# Designing a minibinder against a DUF2325 domain, substitution by substitution

The target is a DUF2325 domain-containing protein from Betaproteobacteria, and the sequence used here may be just one domain of it.

Target sequence: MAVLIVGGDRISNIRDYLNNHGYQNVNHWAARRNSDCHKVIPKNTKLIVVLTDFLNHGMAKRLRRDASQMGLPVVFSKNSVSDLSYAFERFSHLIH

The site spans helices and a strand. One helical stretch of the target presents H57 and the positively charged K61, R64 and R65. The strand contributes V74, V75 and F76, loops supply T52 and K78, and further helical residues include D83, R90, F91 and L94.

The binder is an 81-residue miniprotein that meets this site with its second and fourth helices.

Starting design: MTKEEALKIAKILLDPENKDKKEKEDGIDILEDAVYENPKNAPLIIEAFDEAMPEAGIRMPPTPLDNYIMSLLEAYEKLLQ

Co-folded model of the target and the binder:
């Protein structure tokens, strides 16, 4: 399955966790720049994770709209395995 | 944002008879903007949802918008800790 991670400079700390939980295809948008003008959610995406240690507020609103049109779940988490695992447990009904 | 403002929006979103999708999306925009402007609004908004929810007794299944805003609120509340 494919996941899109939005935010963070580096996601190597959570990539292994995602791979071990069925997301072998991990796409990463660092999203630290306002100039990301061609960001299209990959069609094979099954989950979007927004990391709270990065905030591009204008991009977040567009992301919500695009995710809704595609029927994709969005989960917010800090950039750590412990917070991501908590979010996955809390919102497990969305994550298949 | 104030507690009264947050409570008004929570009631709009939690009302199972409200079919006005635009009104619900506008409410989510207001809450999301408030949290981005000041993360201290997250626990205030969560408290408003908790106060609005018991009126119906059994909670209806959450919608995609409900899940979005609750995940956002909980994540930003954790940043304050």
């Amino acid at each position: 399955m494919a996941v899109l991670i939005v935010g963070g400079d580096r996601i190597s700390n959570i990539r292994d966790y995602l791979n071990n939980h069925g997301y072998q295809n991990v796409n990463h948008w660092a999203a630290r720049r306002n100039s990301d003008c061609h960001k299209v959610i990959p069609k094979n995406t099954k989950l979007i994770v927004v990391l709270t240690d990065f905030l591009n507020h204008g991009m977040a609103k567009r992301l919500r709209r695009d995710a809704s049109q595609m029927g994709l779940p969005v989960v917010f988490s800090k950039n750590s395995v412990s917070d991501l695992s908590y979010a996955f447990e809390r919102f497990s009904h969305l994550i298949h | 944002m104030t507690k009264e403002e947050a409570l008004k929006i929570a009631k709009i979103l939690l009302d199972p008879e409200n079919k006005d999708k635009k009104e619900k999306e506008d409410g989510i925009d207001i809450l999301e903007d408030a949290v981005y402007e000041n993360p201290k609004n997250a626990p205030l908004i969560i408290e408003a949802f908790d106060e609005a929810m018991p009126e119906a007794g059994i909670r209806m299944p959450p919608t995609p918008l409900d899940n979005y805003i609750m995940s956002l609120l909980e994540a930003y509340e954790k940043l304050l800790q």

Every structure and change in binding described here is a computer prediction, not a measurement. Each trial modifies the current lead, meaning the best design so far, and is compared with it. Substitutions are always in the binder.

## Trial 1: Position 72

What does L to R at position 72, in helix 4, do?

Result: The variant is a far poorer predicted binder. The original leucine rests against the target's F76, whereas with arginine the model cannot place the binder reliably. A likely reason is that a charged group is costly to tuck against a nonpolar surface, away from water. The starting design remains the current lead.

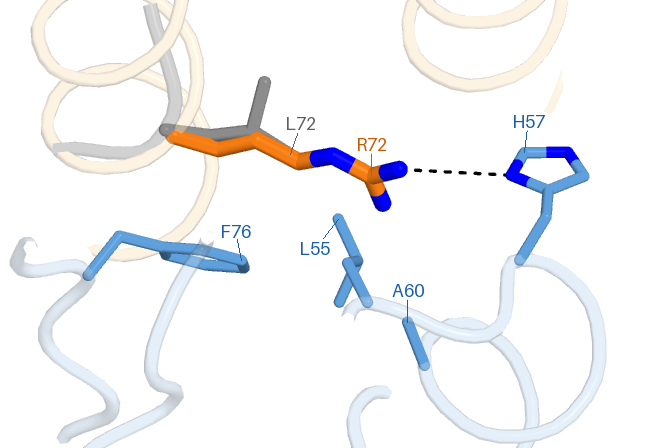
L to R at position 72 near target L55, H57, A60 and F76, with the old side chain in gray, the new one in orange and target residues in blue. Throughout, dashed lines are the polar contacts of just the one model drawn; a bond that most other predictions lack is treated as absent in the text.

## Trial 2: Positions 28 and 76

How does the design respond to I to Y at position 28, in helix 2, with Y to W at position 76, in helix 4?

Result: The pair is predicted to be strongly deleterious. Isoleucine 28 lies against the target's R64, which the new tyrosine only grazes. Tryptophan 76 leans on target L55 where tyrosine met T52, and binder D33 picks up a hydrogen bond and packing with target H57. The larger side chains may disturb the fit, but their effects cannot be separated. Neither is kept.

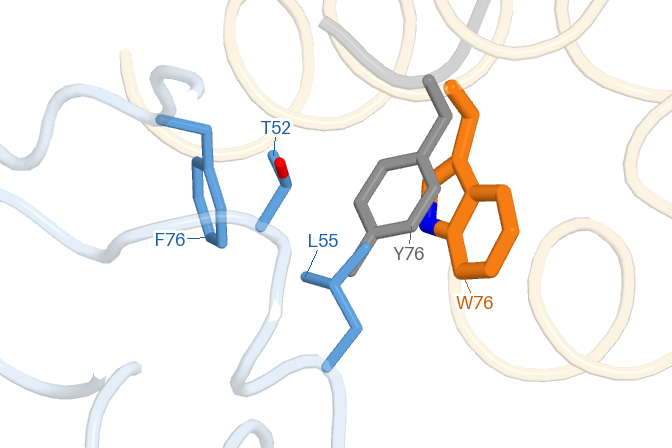
Y to W at position 76, shown with target T52, L55 and F76.

## Trial 3: Position 75

What follows from A to F at position 75, in helix 4?

Result: Predicted binding falls sharply. The alanine sits against the target's F76, and with phenylalanine in its place no dependable model of the complex emerges. Alanine's lone methyl group lets a helix approach its partner closely, so a ring here probably has too little room. The alanine stays.

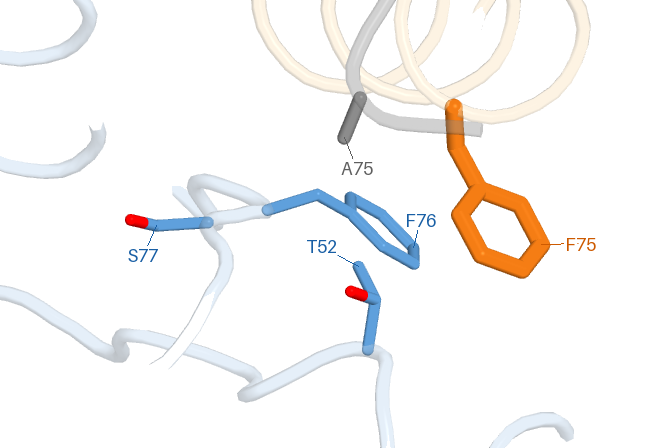
A to F at position 75 beside target T52, F76 and S77.

## Trial 4: Positions 3 and 67

What is the effect of K to F at position 3, in helix 1, plus N to L at position 67, in helix 4?

Result: This design is a poorer predicted binder. Position 3 has no lasting contact with the target in either form. Asparagine 67 touches target L94, and leucine extends that to P73, V75 and F91.

Elsewhere, binder P62 reaches target L94 and binder S71 reaches V75, while binder Y36 and Y76 lose their packing on target A60 and T52, respectively. Those losses may outweigh the gains, though this trial cannot assign them to either substitution. The current lead is unchanged.

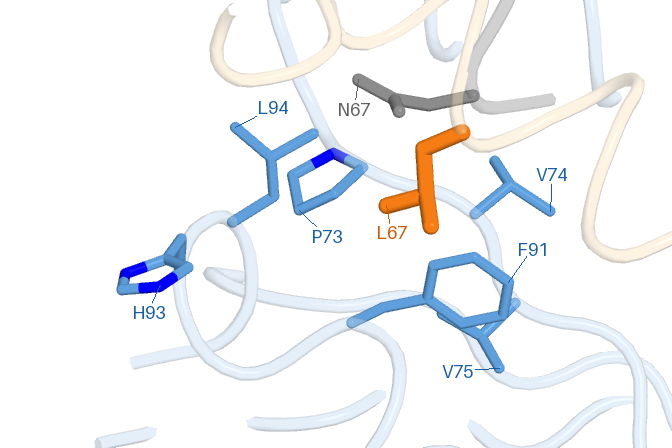
N to L at position 67 among target P73, V74, V75, F91, H93 and L94.

## Trial 5: Positions 36 and 76

How does Y to D at position 36, in helix 2, fare alongside Y to W at position 76?

Result: Together they are predicted to be highly deleterious. In the current lead, tyrosine 36 covers target H57 and A60, and tyrosine 76 meets T52. The variant has no trustworthy binding arrangement. Aspartate gives up a broad ring surface and tryptophan adds bulk, so either could be responsible. Both tyrosines are retained.

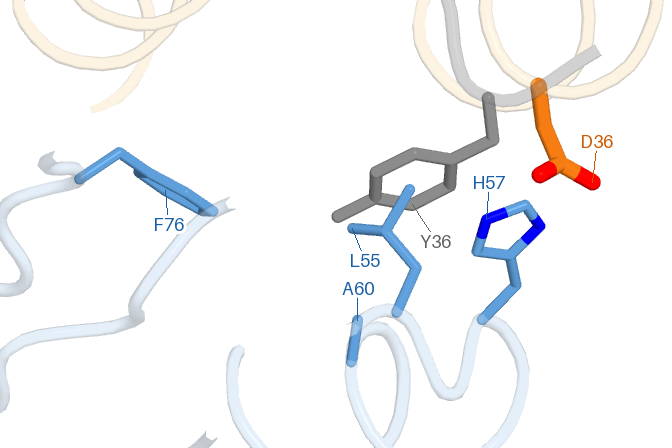
Y to D at position 36, with the variant laid onto the earlier design's pose near target L55, H57, A60 and F76.

## Trial 6: Positions 22 and 72

What comes of K to E at position 22, in helix 2, combined with L to F at position 72?

Result: The combination is a better predicted binder. Lysine 22 has no stable partner on the target, but glutamate forms a salt bridge with R65. Phenylalanine 72 presses on target F76, as leucine did. Binder K21 also gains a hydrogen bond to target S68, and binder E25 a salt bridge to R64, while binder Y36 loses contact with A60.

Both substitutions make chemical sense: one turns a positive charge negative beside an arginine-rich surface, and the other pairs two aromatic rings. Neither can be credited alone, and both go into the new current lead.

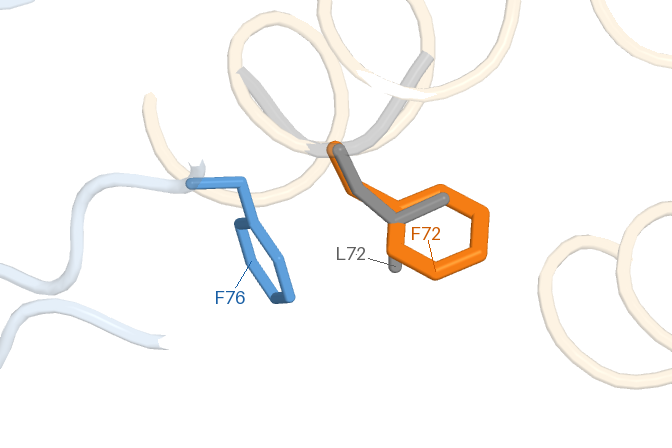
L to F at position 72 next to target F76.

## Trial 7: Position 60

What happens with M to E at position 60, in a binder loop?

Result: The substitution is predicted to be roughly neutral. Neither side chain engages the target consistently, which probably explains the indifference. The hydrogen bond from binder K21 to target S68 disappears at no evident cost. Methionine is kept.

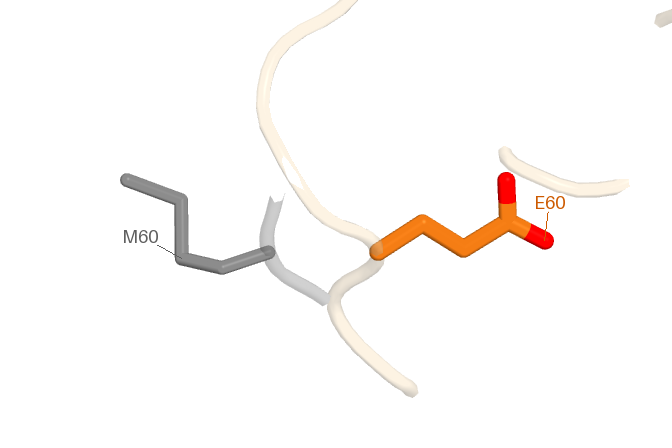
M to E at position 60, with no target residue close enough to be drawn.

## Trial 8: Position 36

How does Y to F at position 36 affect the design?

Result: The phenylalanine variant is a poorer predicted binder. Both rings lie against target H57, so the contacts do not account for the drop. The only chemical difference is tyrosine's hydroxyl, which may suit the polar surroundings of a histidine. Tyrosine stays.

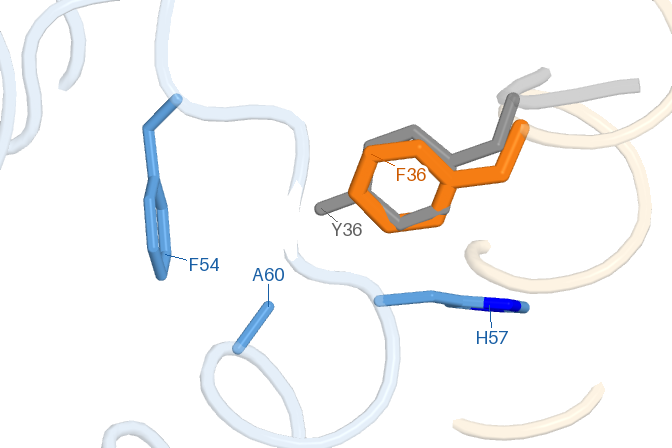
Y to F at position 36 with target F54, H57 and A60.

## Trial 9: Position 25

What does E to H at position 25, in helix 2, bring?

Result: This substitution is predicted to be beneficial. The glutamate makes a salt bridge and a backbone hydrogen bond with target R64 and rests on R65. Histidine preserves the backbone bond, trades the salt bridge for a hydrogen bond, and packs against both arginines. Binder L65 now touches R64 too, while the link from binder K21 to target S68 is lost.

A flat, polar ring can both lie along an arginine and hydrogen bond to it. With other binder acids already nearby, that may be worth more than another negative charge. H25 joins the current lead.

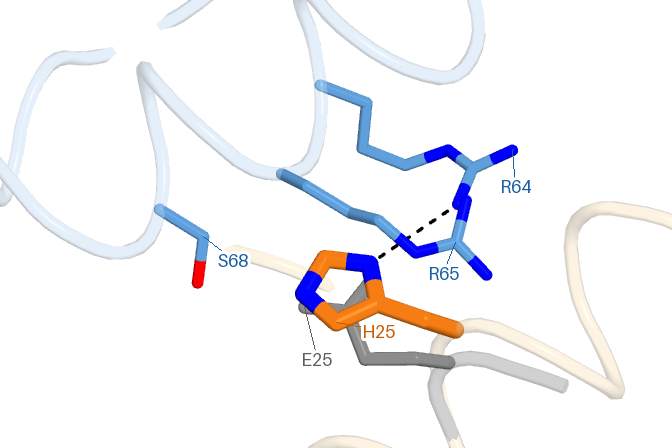
E to H at position 25 alongside target R64, R65 and S68.

## Trial 10: Positions 33 and 36

What is the outcome of D to R at position 33, in helix 2, together with Y to F at position 36?

Result: The double variant is a poorer predicted binder. Aspartate 33 forms a salt bridge with target K61, whereas arginine gives that up and lies against H57. Position 36 still meets H57, and binder L65 loses its contact with R64.

A positive charge near K61 is plausibly unfavorable. However, the phenylalanine was predicted to be deleterious alone in trial 8, so the arginine's share is unclear. Neither is carried forward.

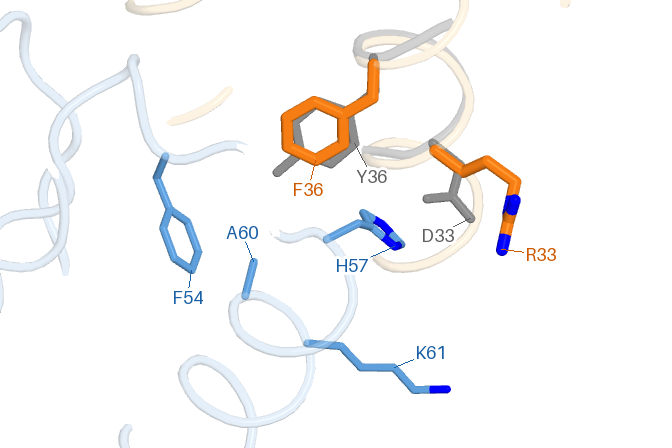
Y to F at position 36 and D to R at position 33, near target F54, H57, A60 and K61.

## Trial 11: Position 67

How does N to L at position 67 perform on its own?

Result: It is predicted to be deleterious. As in trial 4, leucine reaches target P73, V75 and F91 in addition to the L94 that asparagine touches. The contacts offer no explanation, but the substitution evidently can lower predicted binding without any change at position 3. Touching more residues does not guarantee a better fit, and asparagine remains.

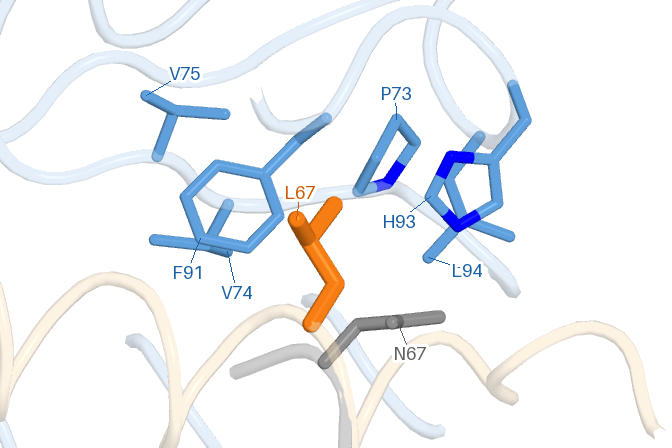
N to L at position 67, shown with target P73, V74, V75, F91, H93 and L94.

## Trial 12: Position 74

What results from E to A at position 74, in helix 4?

Result: The change is predicted to be about neutral. Glutamate forms a salt bridge with target R90, which alanine hardly reaches. This charge pair seems to add little, perhaps because water competes for both partners. The current lead keeps its glutamate.

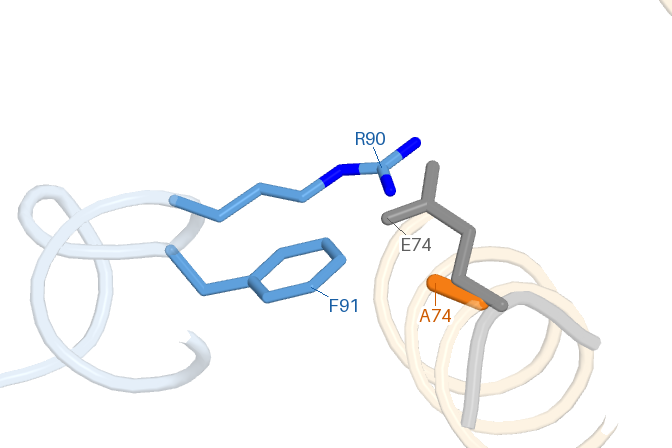
E to A at position 74 beside target R90 and F91.

## Trial 13: Position 76

What does Y to D at position 76 do to the design?

Result: The variant is a much poorer predicted binder. Tyrosine packs against target T52, while the short, charged aspartate holds no lasting contact. New hydrogen bonds from binder H25 to target S68 and from binder D33 to H57 do not compensate. Tyrosine's particular size and shape probably matter, since both designs carrying tryptophan here also did badly, though each had a second substitution. Tyrosine is retained.

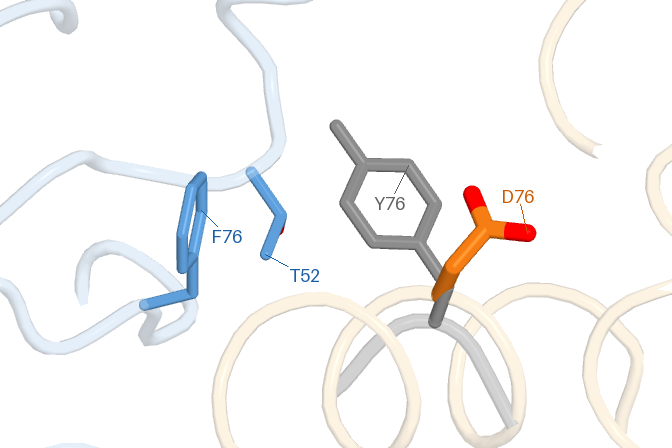
Y to D at position 76 near target T52 and F76.

## Trial 14: Position 75

How does the design take A to K at position 75?

Result: Lysine is predicted to be severely deleterious. Where alanine nestles against target F76, lysine leaves the model unable to settle on a complex. Phenylalanine had the same effect, and two such different side chains point to size as the shared problem. Alanine stays in place.

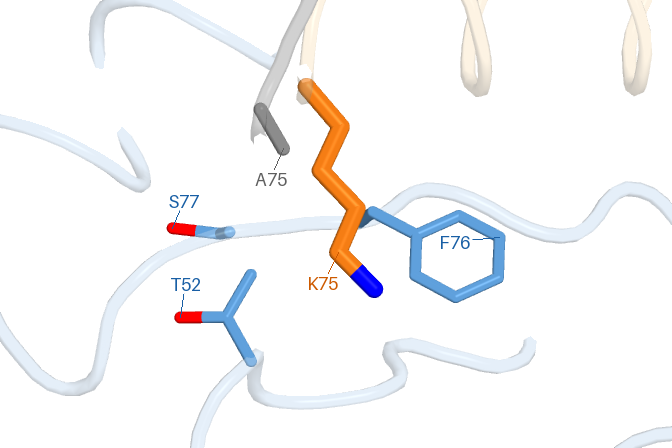
A to K at position 75, with the variant laid onto the earlier design's pose by target T52, F76 and S77.

## Trial 15: Positions 68 and 72

What is the effect of Y to R at position 68 with F to Q at position 72, both in helix 4?

Result: This pair makes a far poorer predicted binder. Tyrosine 68 spans target R64, V74 and F76, and phenylalanine 72 also meets F76. With both replaced, the binder's placement becomes uncertain. The substitutions remove aromatic cover from a nonpolar patch and put a positive charge near R64, although their separate costs are unknown. Both are discarded.

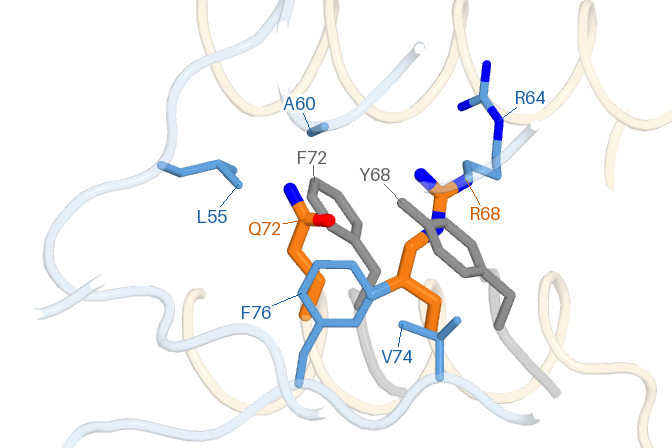
Y to R at position 68 and F to Q at position 72, with target L55, A60, R64, V74 and F76.

## Trial 16: Position 72

What comes of F to R at position 72?

Result: The substitution is predicted to be strongly deleterious. Arginine still lies against target F76, but the binder shifts. Binder S71 loses its hydrogen bond to the backbone of target F76 and its packing on F91, and binder L65 leaves R64.

New contacts from binder H25, N67 and E74 to target S68, F91 and R90, respectively, do not make up for this. As in trial 1, a charged side chain appears ill suited to this nonpolar spot. Phenylalanine stays.

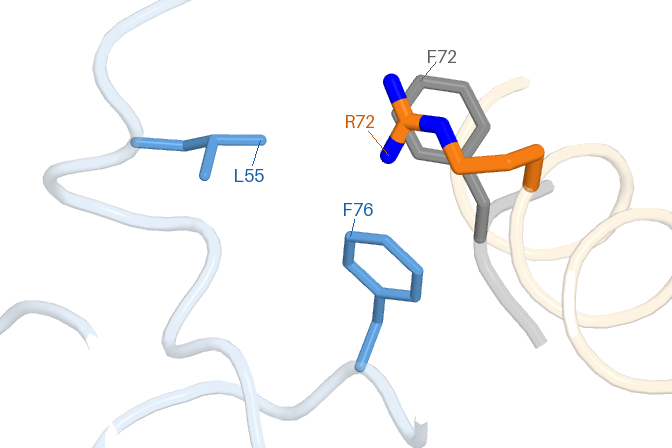
F to R at position 72 next to target L55 and F76.

## The final design

The best design overall is the one from trial 9. It carries K to E at position 22, E to H at position 25 and L to F at position 72. It is a far better predicted binder than the starting design, and its interface is modelled with confidence.

Final sequence: MTKEEALKIAKILLDPENKDKEEKHDGIDILEDAVYENPKNAPLIIEAFDEAMPEAGIRMPPTPLDNYIMSFLEAYEKLLQ

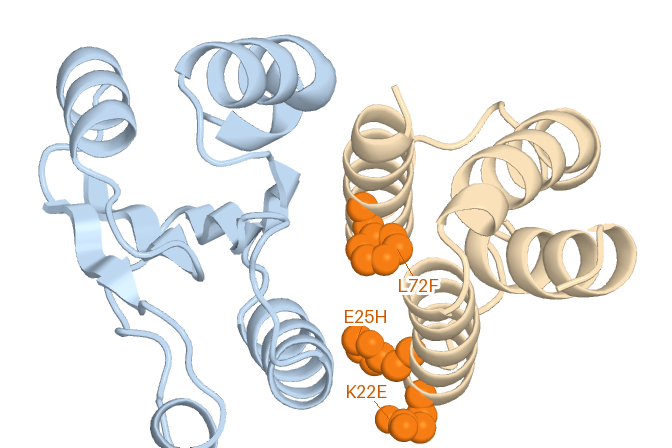
The whole final complex, with the target in pale blue, the binder in pale orange and side chains that differ from the start as orange spheres.

## What this target wants from a binder

The predictions favor a close, largely nonpolar fit between helix 4 and the region around target F76. On the binder, that means tyrosine at 68, a hydrophobic residue such as phenylalanine at 72, a small alanine at 75 and tyrosine at 76 against target T52. Binder S71 adds a hydrogen bond to the target strand's backbone, though it was never substituted.

On helix 2, they favor an acidic face opposite target K61, R64 and R65, supplied by binder E22, D26, D29, E32 and D33, although none of these was tested alone. Histidine is preferred to glutamate at 25, and tyrosine to phenylalanine at 36.

The predictions argue against arginine at 72, bulky residues at 75, aspartate at 76 and leucine at 67. Tryptophan at 76 and arginine at 33 or 68 are also suspect, but appeared only in pairs. Binder positions 60 and 74 look tolerant, at least of the substitutions tried.